# Fitting a minibinder to an acidic helix

A glutamate juts from a helix of the target, an ABM domain-containing protein from the Bacteroidota/Chlorobiota group, with other acidic side chains crowded around it. Nearby lie a hydrophobic patch and a strand bearing a tyrosine.

Target sequence: MRKFLFEITYSINPKMRDEYLGVINQMKEIINAREGIQYSVFESDKSKNNFTEIFLCDSEEVYDKLEEEEHERLNPLNERIVMEFAIQKKTFYTTKHEV

Starting minibinder, 94 residues: MLLSATLDKDGYSTFKVRIKLSSGKFVNLTARVKVSEDRGAVVISVDGGIDVFVRVRFSDASKKAFLRVFYRDDDGKIKLAKYAIPYSDIEVVN

A model of the two together, with the target as the first chain:
């Protein structure tokens, strides 16, 4: 199986930084408890309040299962990130597979 | 509810969805997207003018397009509608 890397990059409203980081800590606790996924969030050294969420999965199927799941705790946190914190015009994402 | 999913010759996918708001009102959304490795591209038109963001990811592993529609319902709350669309259900158009 090839490992799968999914990256989501965006900037957030600076006034909501502390609240965003609190949501990210909950995301880390929930996602990292699952088998086959490592979840991390990094801030850009050059652009304050620009973050990249990283999902490193044992396979793309592992990520697809997470995405299809109606996750009661995780879905509301994602909703807040996308609709409340992120500046949507600057959202980037990529997928990569291990070689 | 997914109304249609199409892929044109230029690599753009178009997804049409109908969402029932908490008031019972229906809104029709059209998302036209072409996913790139460096950035997502989403084109949205809406009937009824709601706050919405659409994301799509194509998975060759599952042979599905995963469509996520984030929207502000008329009760003021943010909602997420998710669709897993088999590649076989995506109509290729000219």

Every structure and binding effect here is computed rather than measured.

That glutamate is the target's Glu67. At the start, the binder's Arg57 forms salt bridges with it and its neighbours Glu60 and Asp64, while the binder's Phe70 covers the target's Val82 and Met83.

## 1. D51N + R72K

With D51N + R72K in place, predicted binding stays about level. Neither the binder's loop residue Asp51 nor its Arg72, on strand 6, has a steady target partner, and both replacements only graze the area around the target's Met83. The starting sequence remains the working design.

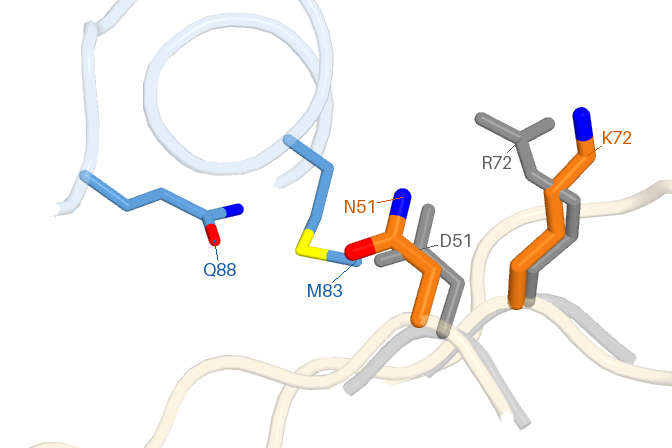
D51N + R72K near target Met83 and Gln88, with old side chains gray, new ones orange and target residues blue. In every panel, a dashed line is a polar contact in that particular model; only those that persist from model to model count as bonds in the text.

## 2. A61R + F70L

If we introduce A61R + F70L, we can expect looser binding. In a binder loop, Arg61 keeps alanine's contact with target Glu60 but loses Glu61. Binder Leu70 still covers the hydrophobic patch, while binder Arg68 loses its salt bridge to target Glu67. Either change could be responsible, and neither is kept.

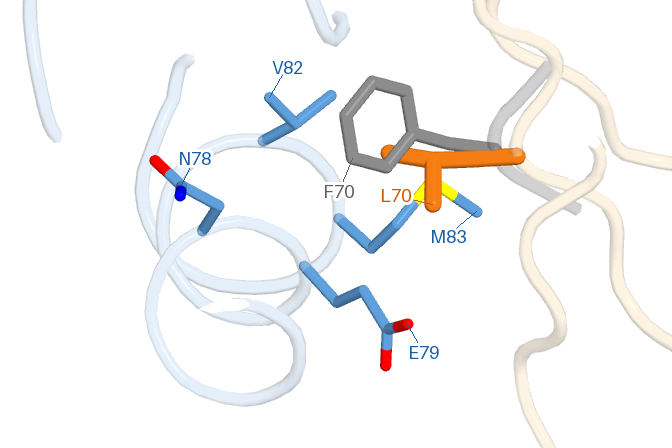
F70L beside target Asn78, Glu79, Val82 and Met83.

## 3. R57T + S62K

The R57T + S62K candidate's predicted affinity is lower than the working design's. On binder strand 5, Thr57 still touches target Phe6 but loses arginine's salt bridges. The binder's loop residue Lys62 pairs with target Glu60 and Asp64, where serine hydrogen-bonded to Asp64. The binder shifts, and the relocated charge apparently fails to compensate.

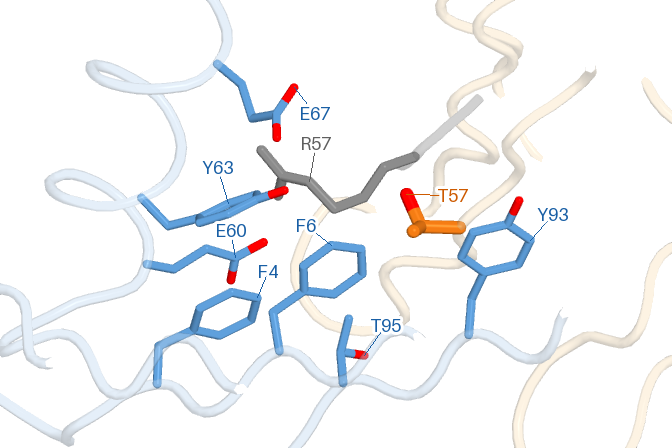
R57T among target Phe6, Glu60, Tyr63 and Glu67.

## 4. R57F + F66L

For R57F + F66L, the prediction is much weaker binding. No reliable bound arrangement emerges. Phenylalanine cannot reproduce binder Arg57's salt bridges, and leucine shrinks the strand 6 side chain that lay across target Asp64, Glu67 and Glu68. Both losses may matter.

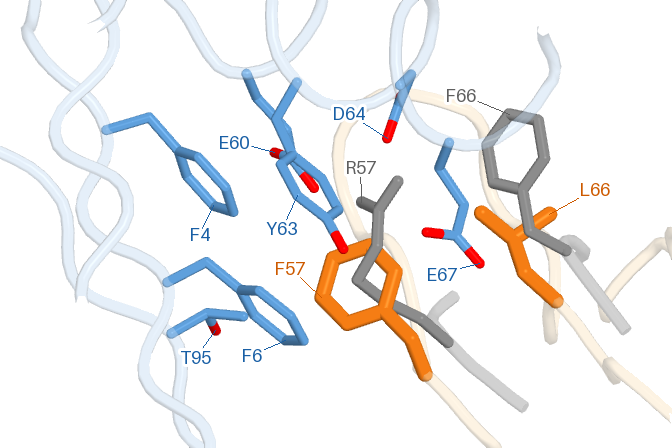
R57F + F66L with target Phe6, Glu60, Asp64 and Glu67.

## 5. F53L + A61L

Once F53L + A61L is made, the modelled interaction is severely undermined. On binder strand 5, Phe53 rested against target Gln88, whereas Leu53 meets Val82. Binder Leu61 touches the same glutamates as alanine did. These modest differences don't explain so large a drop.

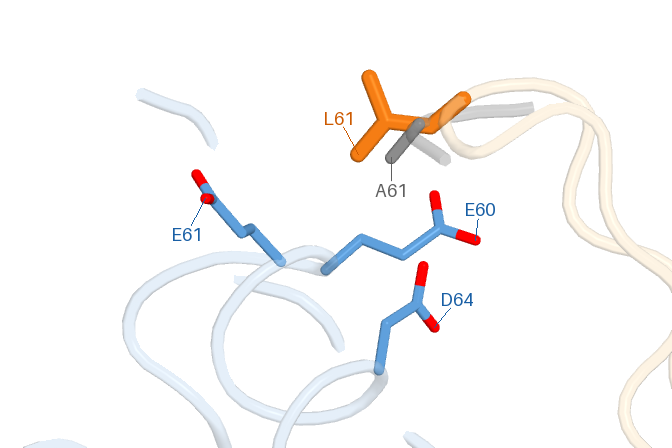
A61L beside target Glu60, Glu61 and Asp64.

## 6. R68H + K79R

With R68H + K79R, the binder is predicted to grip better. On strand 6, its His68 trades arginine's salt bridge with target Glu67 for packing and a hydrogen bond to that residue's backbone, perhaps a snugger fit for a compact polar ring. On strand 7, its Arg79 brushes target Glu79, where lysine had no steady partner. Binder Gly40 and Ala41 also gain hydrogen bonds to target Tyr93. The changes share the credit, and both enter the working design.

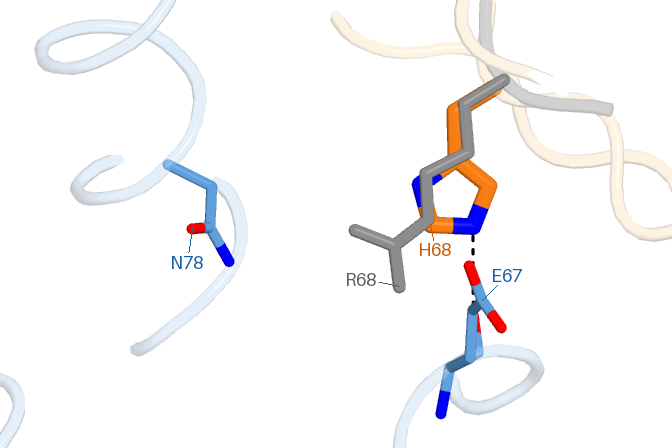
R68H beside target Glu67 and Asn78.

## 7. A41W + R57Y

With A41W + R57Y in place, computed binding holds roughly level. On binder strand 4, Trp41 loses alanine's hold on target Tyr93. Binder Tyr57 gives up the salt bridges but hydrogen-bonds to target Glu60 and Asp64 and nestles among Phe4, Phe6, Tyr63 and Tyr93. A polar-tipped ring may therefore substitute for charge. Neither change is carried forward.

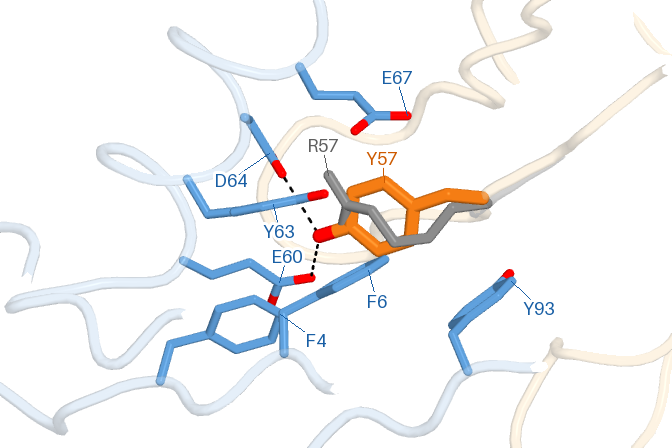
R57Y among target Phe4, Phe6, Glu60, Tyr63 and Asp64.

## 8. F53L + K64Y

Introduce F53L + K64Y, and the prediction is far looser binding, with no dependable structure for the complex. The binder gives up the Phe53 ring, which touched target Val82 and Gln88, and the charge of Lys64 on strand 6, which paired with target Glu68. Their costs cannot be separated.

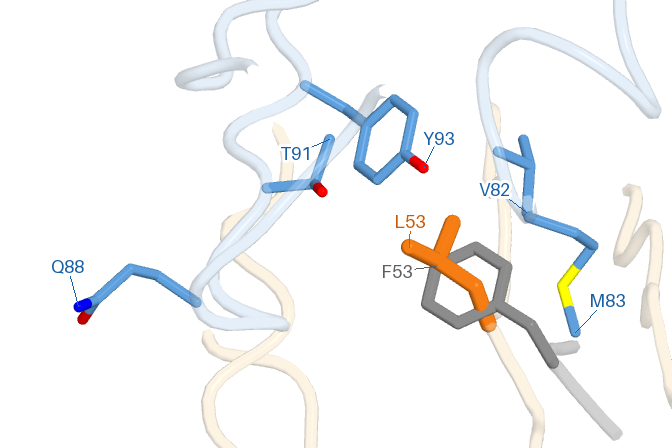
F53L with target Val82, Met83 and Gln88.

## 9. A41F + F70V

The A41F + F70V candidate's computed affinity seems about the same as the working design's. Binder Phe41 lets go of target Tyr93. Binder Val70 loses target Asn78 but retains Glu79, Val82 and Met83, suggesting that this patch can accept a non-aromatic partner. The working design stays as it is.

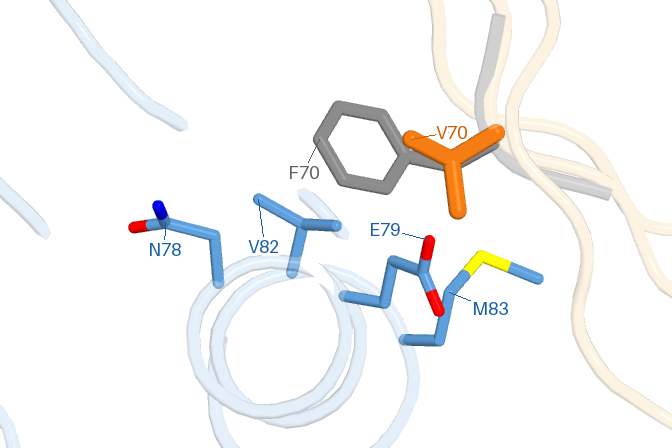
F70V facing target Asn78, Glu79, Val82 and Met83.

## 10. V52W + R57W

For V52W + R57W, the computed verdict is greatly weakened binding. Both sit on binder strand 5, where Val52 only skimmed target Met83 and Arg57 engaged the acidic helix. The candidate cannot be placed reliably, so lost salt bridges and excess bulk are only plausible causes.

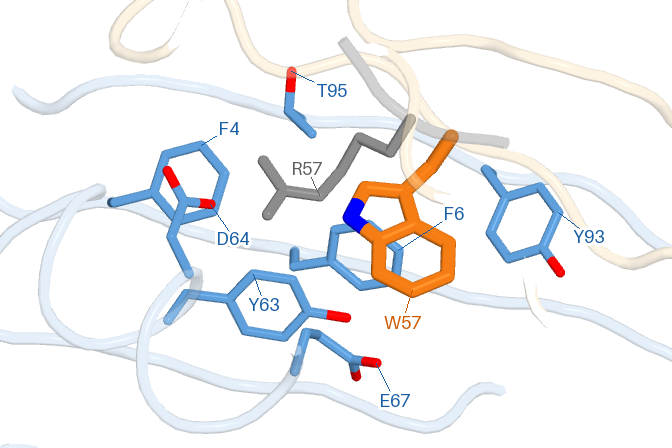
R57W with target Phe6, Tyr63, Asp64 and Glu67.

## 11. I78N + K82E

Once I78N + K82E is made, the predicted interaction weakens sharply. On binder strand 7, Asn78 keeps isoleucine's contacts with target Glu79 and Met83, though it is more polar. Binder Lys82 hydrogen-bonded to target Asn75 and the backbone of Glu67 and Glu69; glutamate bonds to His71 and Asn75. It cannot donate to backbone carbonyls, and the nearby acids probably repel it.

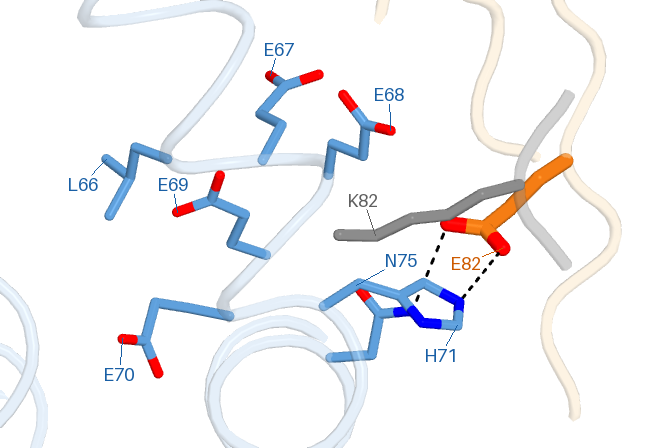
K82E near target Glu67, Glu69, His71 and Asn75.

## 12. D38Y + I78L

With D38Y + I78L, the modelled binder grips the target better. Its loop residue Asp38 hardly reached the target, but Tyr38 lies against target Tyr93 and Thr95 and bonds to Tyr93 backbone to backbone, replacing the links from binder Gly40 and Ala41. Binder Leu78 keeps isoleucine's partners and adds target Arg80. Broader packing at either site may explain the gain, and both changes join the working design.

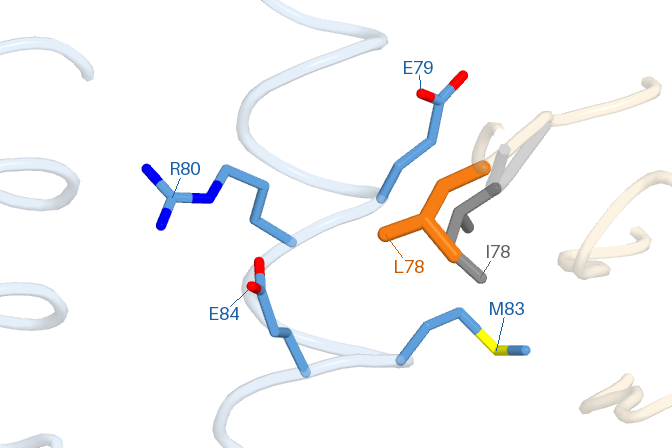
I78L beside target Glu79, Arg80, Met83 and Glu84.

## 13. G40F + F70L

With G40F + F70L in place, predicted binding falls steeply. The binder shifts, and its Leu70 retains only target Met83 from phenylalanine's footprint. Its loop residue Phe40 grazes target Gln88, where glycine grazed Thr91 and Tyr93. Since valine was tolerated at position 70, lost glycine flexibility or leucine's particular shape may matter more than the missing ring.

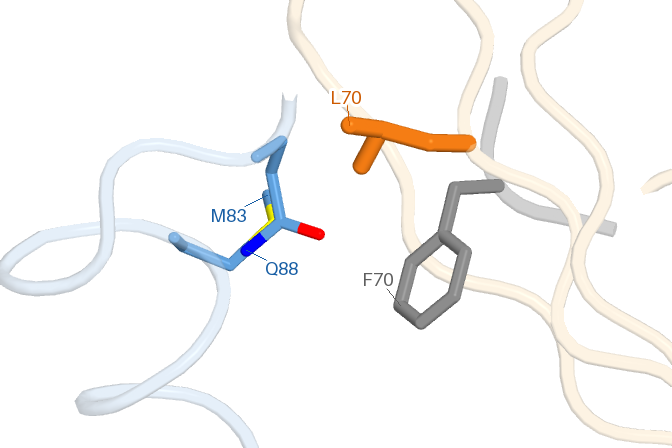
F70L near target Met83 and Gln88, with the old binder laid onto the new pose.

## 14. F58R + K82F

If we introduce F58R + K82F, we can expect much looser binding. No trustworthy complex emerges. On binder strand 5, Phe58 scarcely met target Glu60, so arginine there might instead disturb the binder's own fold. Phenylalanine at binder position 82 cannot supply lysine's hydrogen bonds.

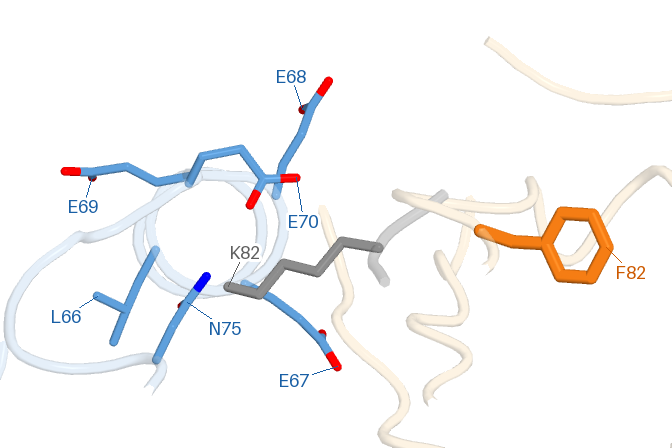
K82F near target Glu67, Glu69 and Asn75, with the variant laid onto the earlier design's pose.

## 15. R57K + R79Q

The R57K + R79Q candidate's predicted affinity roughly matches the working design's. Binder Lys57 keeps the salt bridges to target Glu60 and Asp64 and simply rests against Glu67, suggesting that the bridge to Glu67 is dispensable. Binder Gln79, like arginine, only brushes target Glu79. Neither change is adopted.

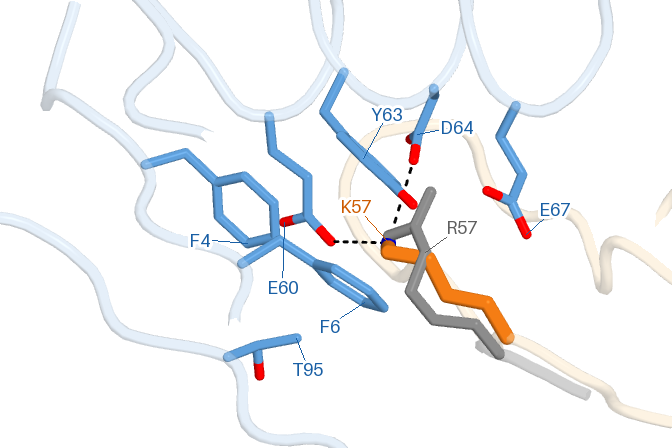
R57K among target Phe6, Glu60, Asp64 and Glu67.

## 16. F53L + K82A

For F53L + K82A, the prediction is far weaker binding than the working design's. Binder Leu53 loses the ring's contacts with target Val82 and Lys89. Binder Ala82 sheds lysine's hydrogen bonds and only just reaches target Asn75. Both side chains seem too short for their jobs.

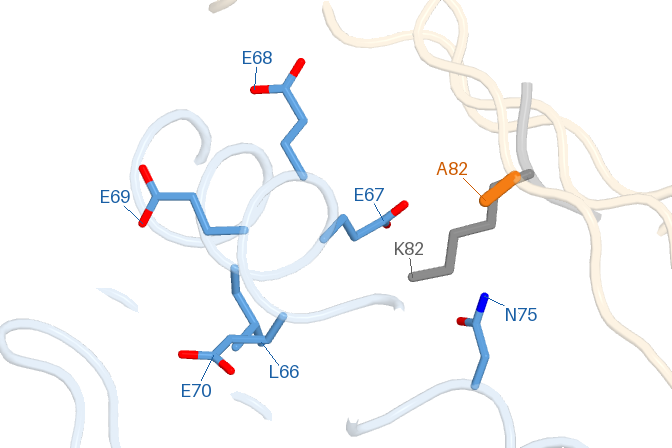
K82A near target Glu67, Glu69, Glu70 and Asn75.

## What this target wants

The best design is candidate 12, which carries D38Y + R68H + I78L + K79R and is predicted to bind far better than the start.

Its sequence: MLLSATLDKDGYSTFKVRIKLSSGKFVNLTARVKVSEYRGAVVISVDGGIDVFVRVRFSDASKKAFLHVFYRDDDGKLRLAKYAIPYSDIEVVN

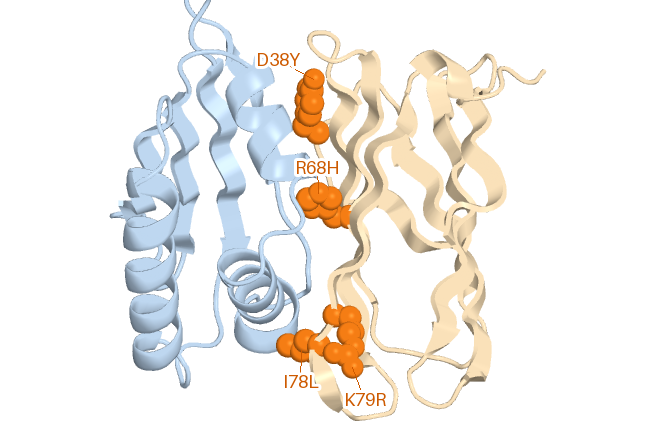
The final complex, with the target pale blue, the binder pale orange and side chains that differ from the start as orange spheres.

Along the acidic helix, the predictions favor a binder residue 57 that packs against target Phe6 and Tyr63 while offering a polar tip to Glu60 and Asp64: arginine, with lysine or tyrosine tolerated. They also favor binder Lys82 and His68 for hydrogen bonds to the target's backbone, with binder Lys64 and Phe66 retained beside target Glu68.

Around the target's Val82 and Met83, they favor hydrophobic binder residues: Phe53, Leu78, and phenylalanine or valine at 70. At the target's Tyr93, they favor the packing and backbone pairing of binder Tyr38.

Because the changes came in pairs, individual warnings are inferences. Still, the predictions consistently disfavor candidates with leucine at binder position 53 or 70, an acidic or nonpolar residue at 82, or threonine, phenylalanine or tryptophan at 57.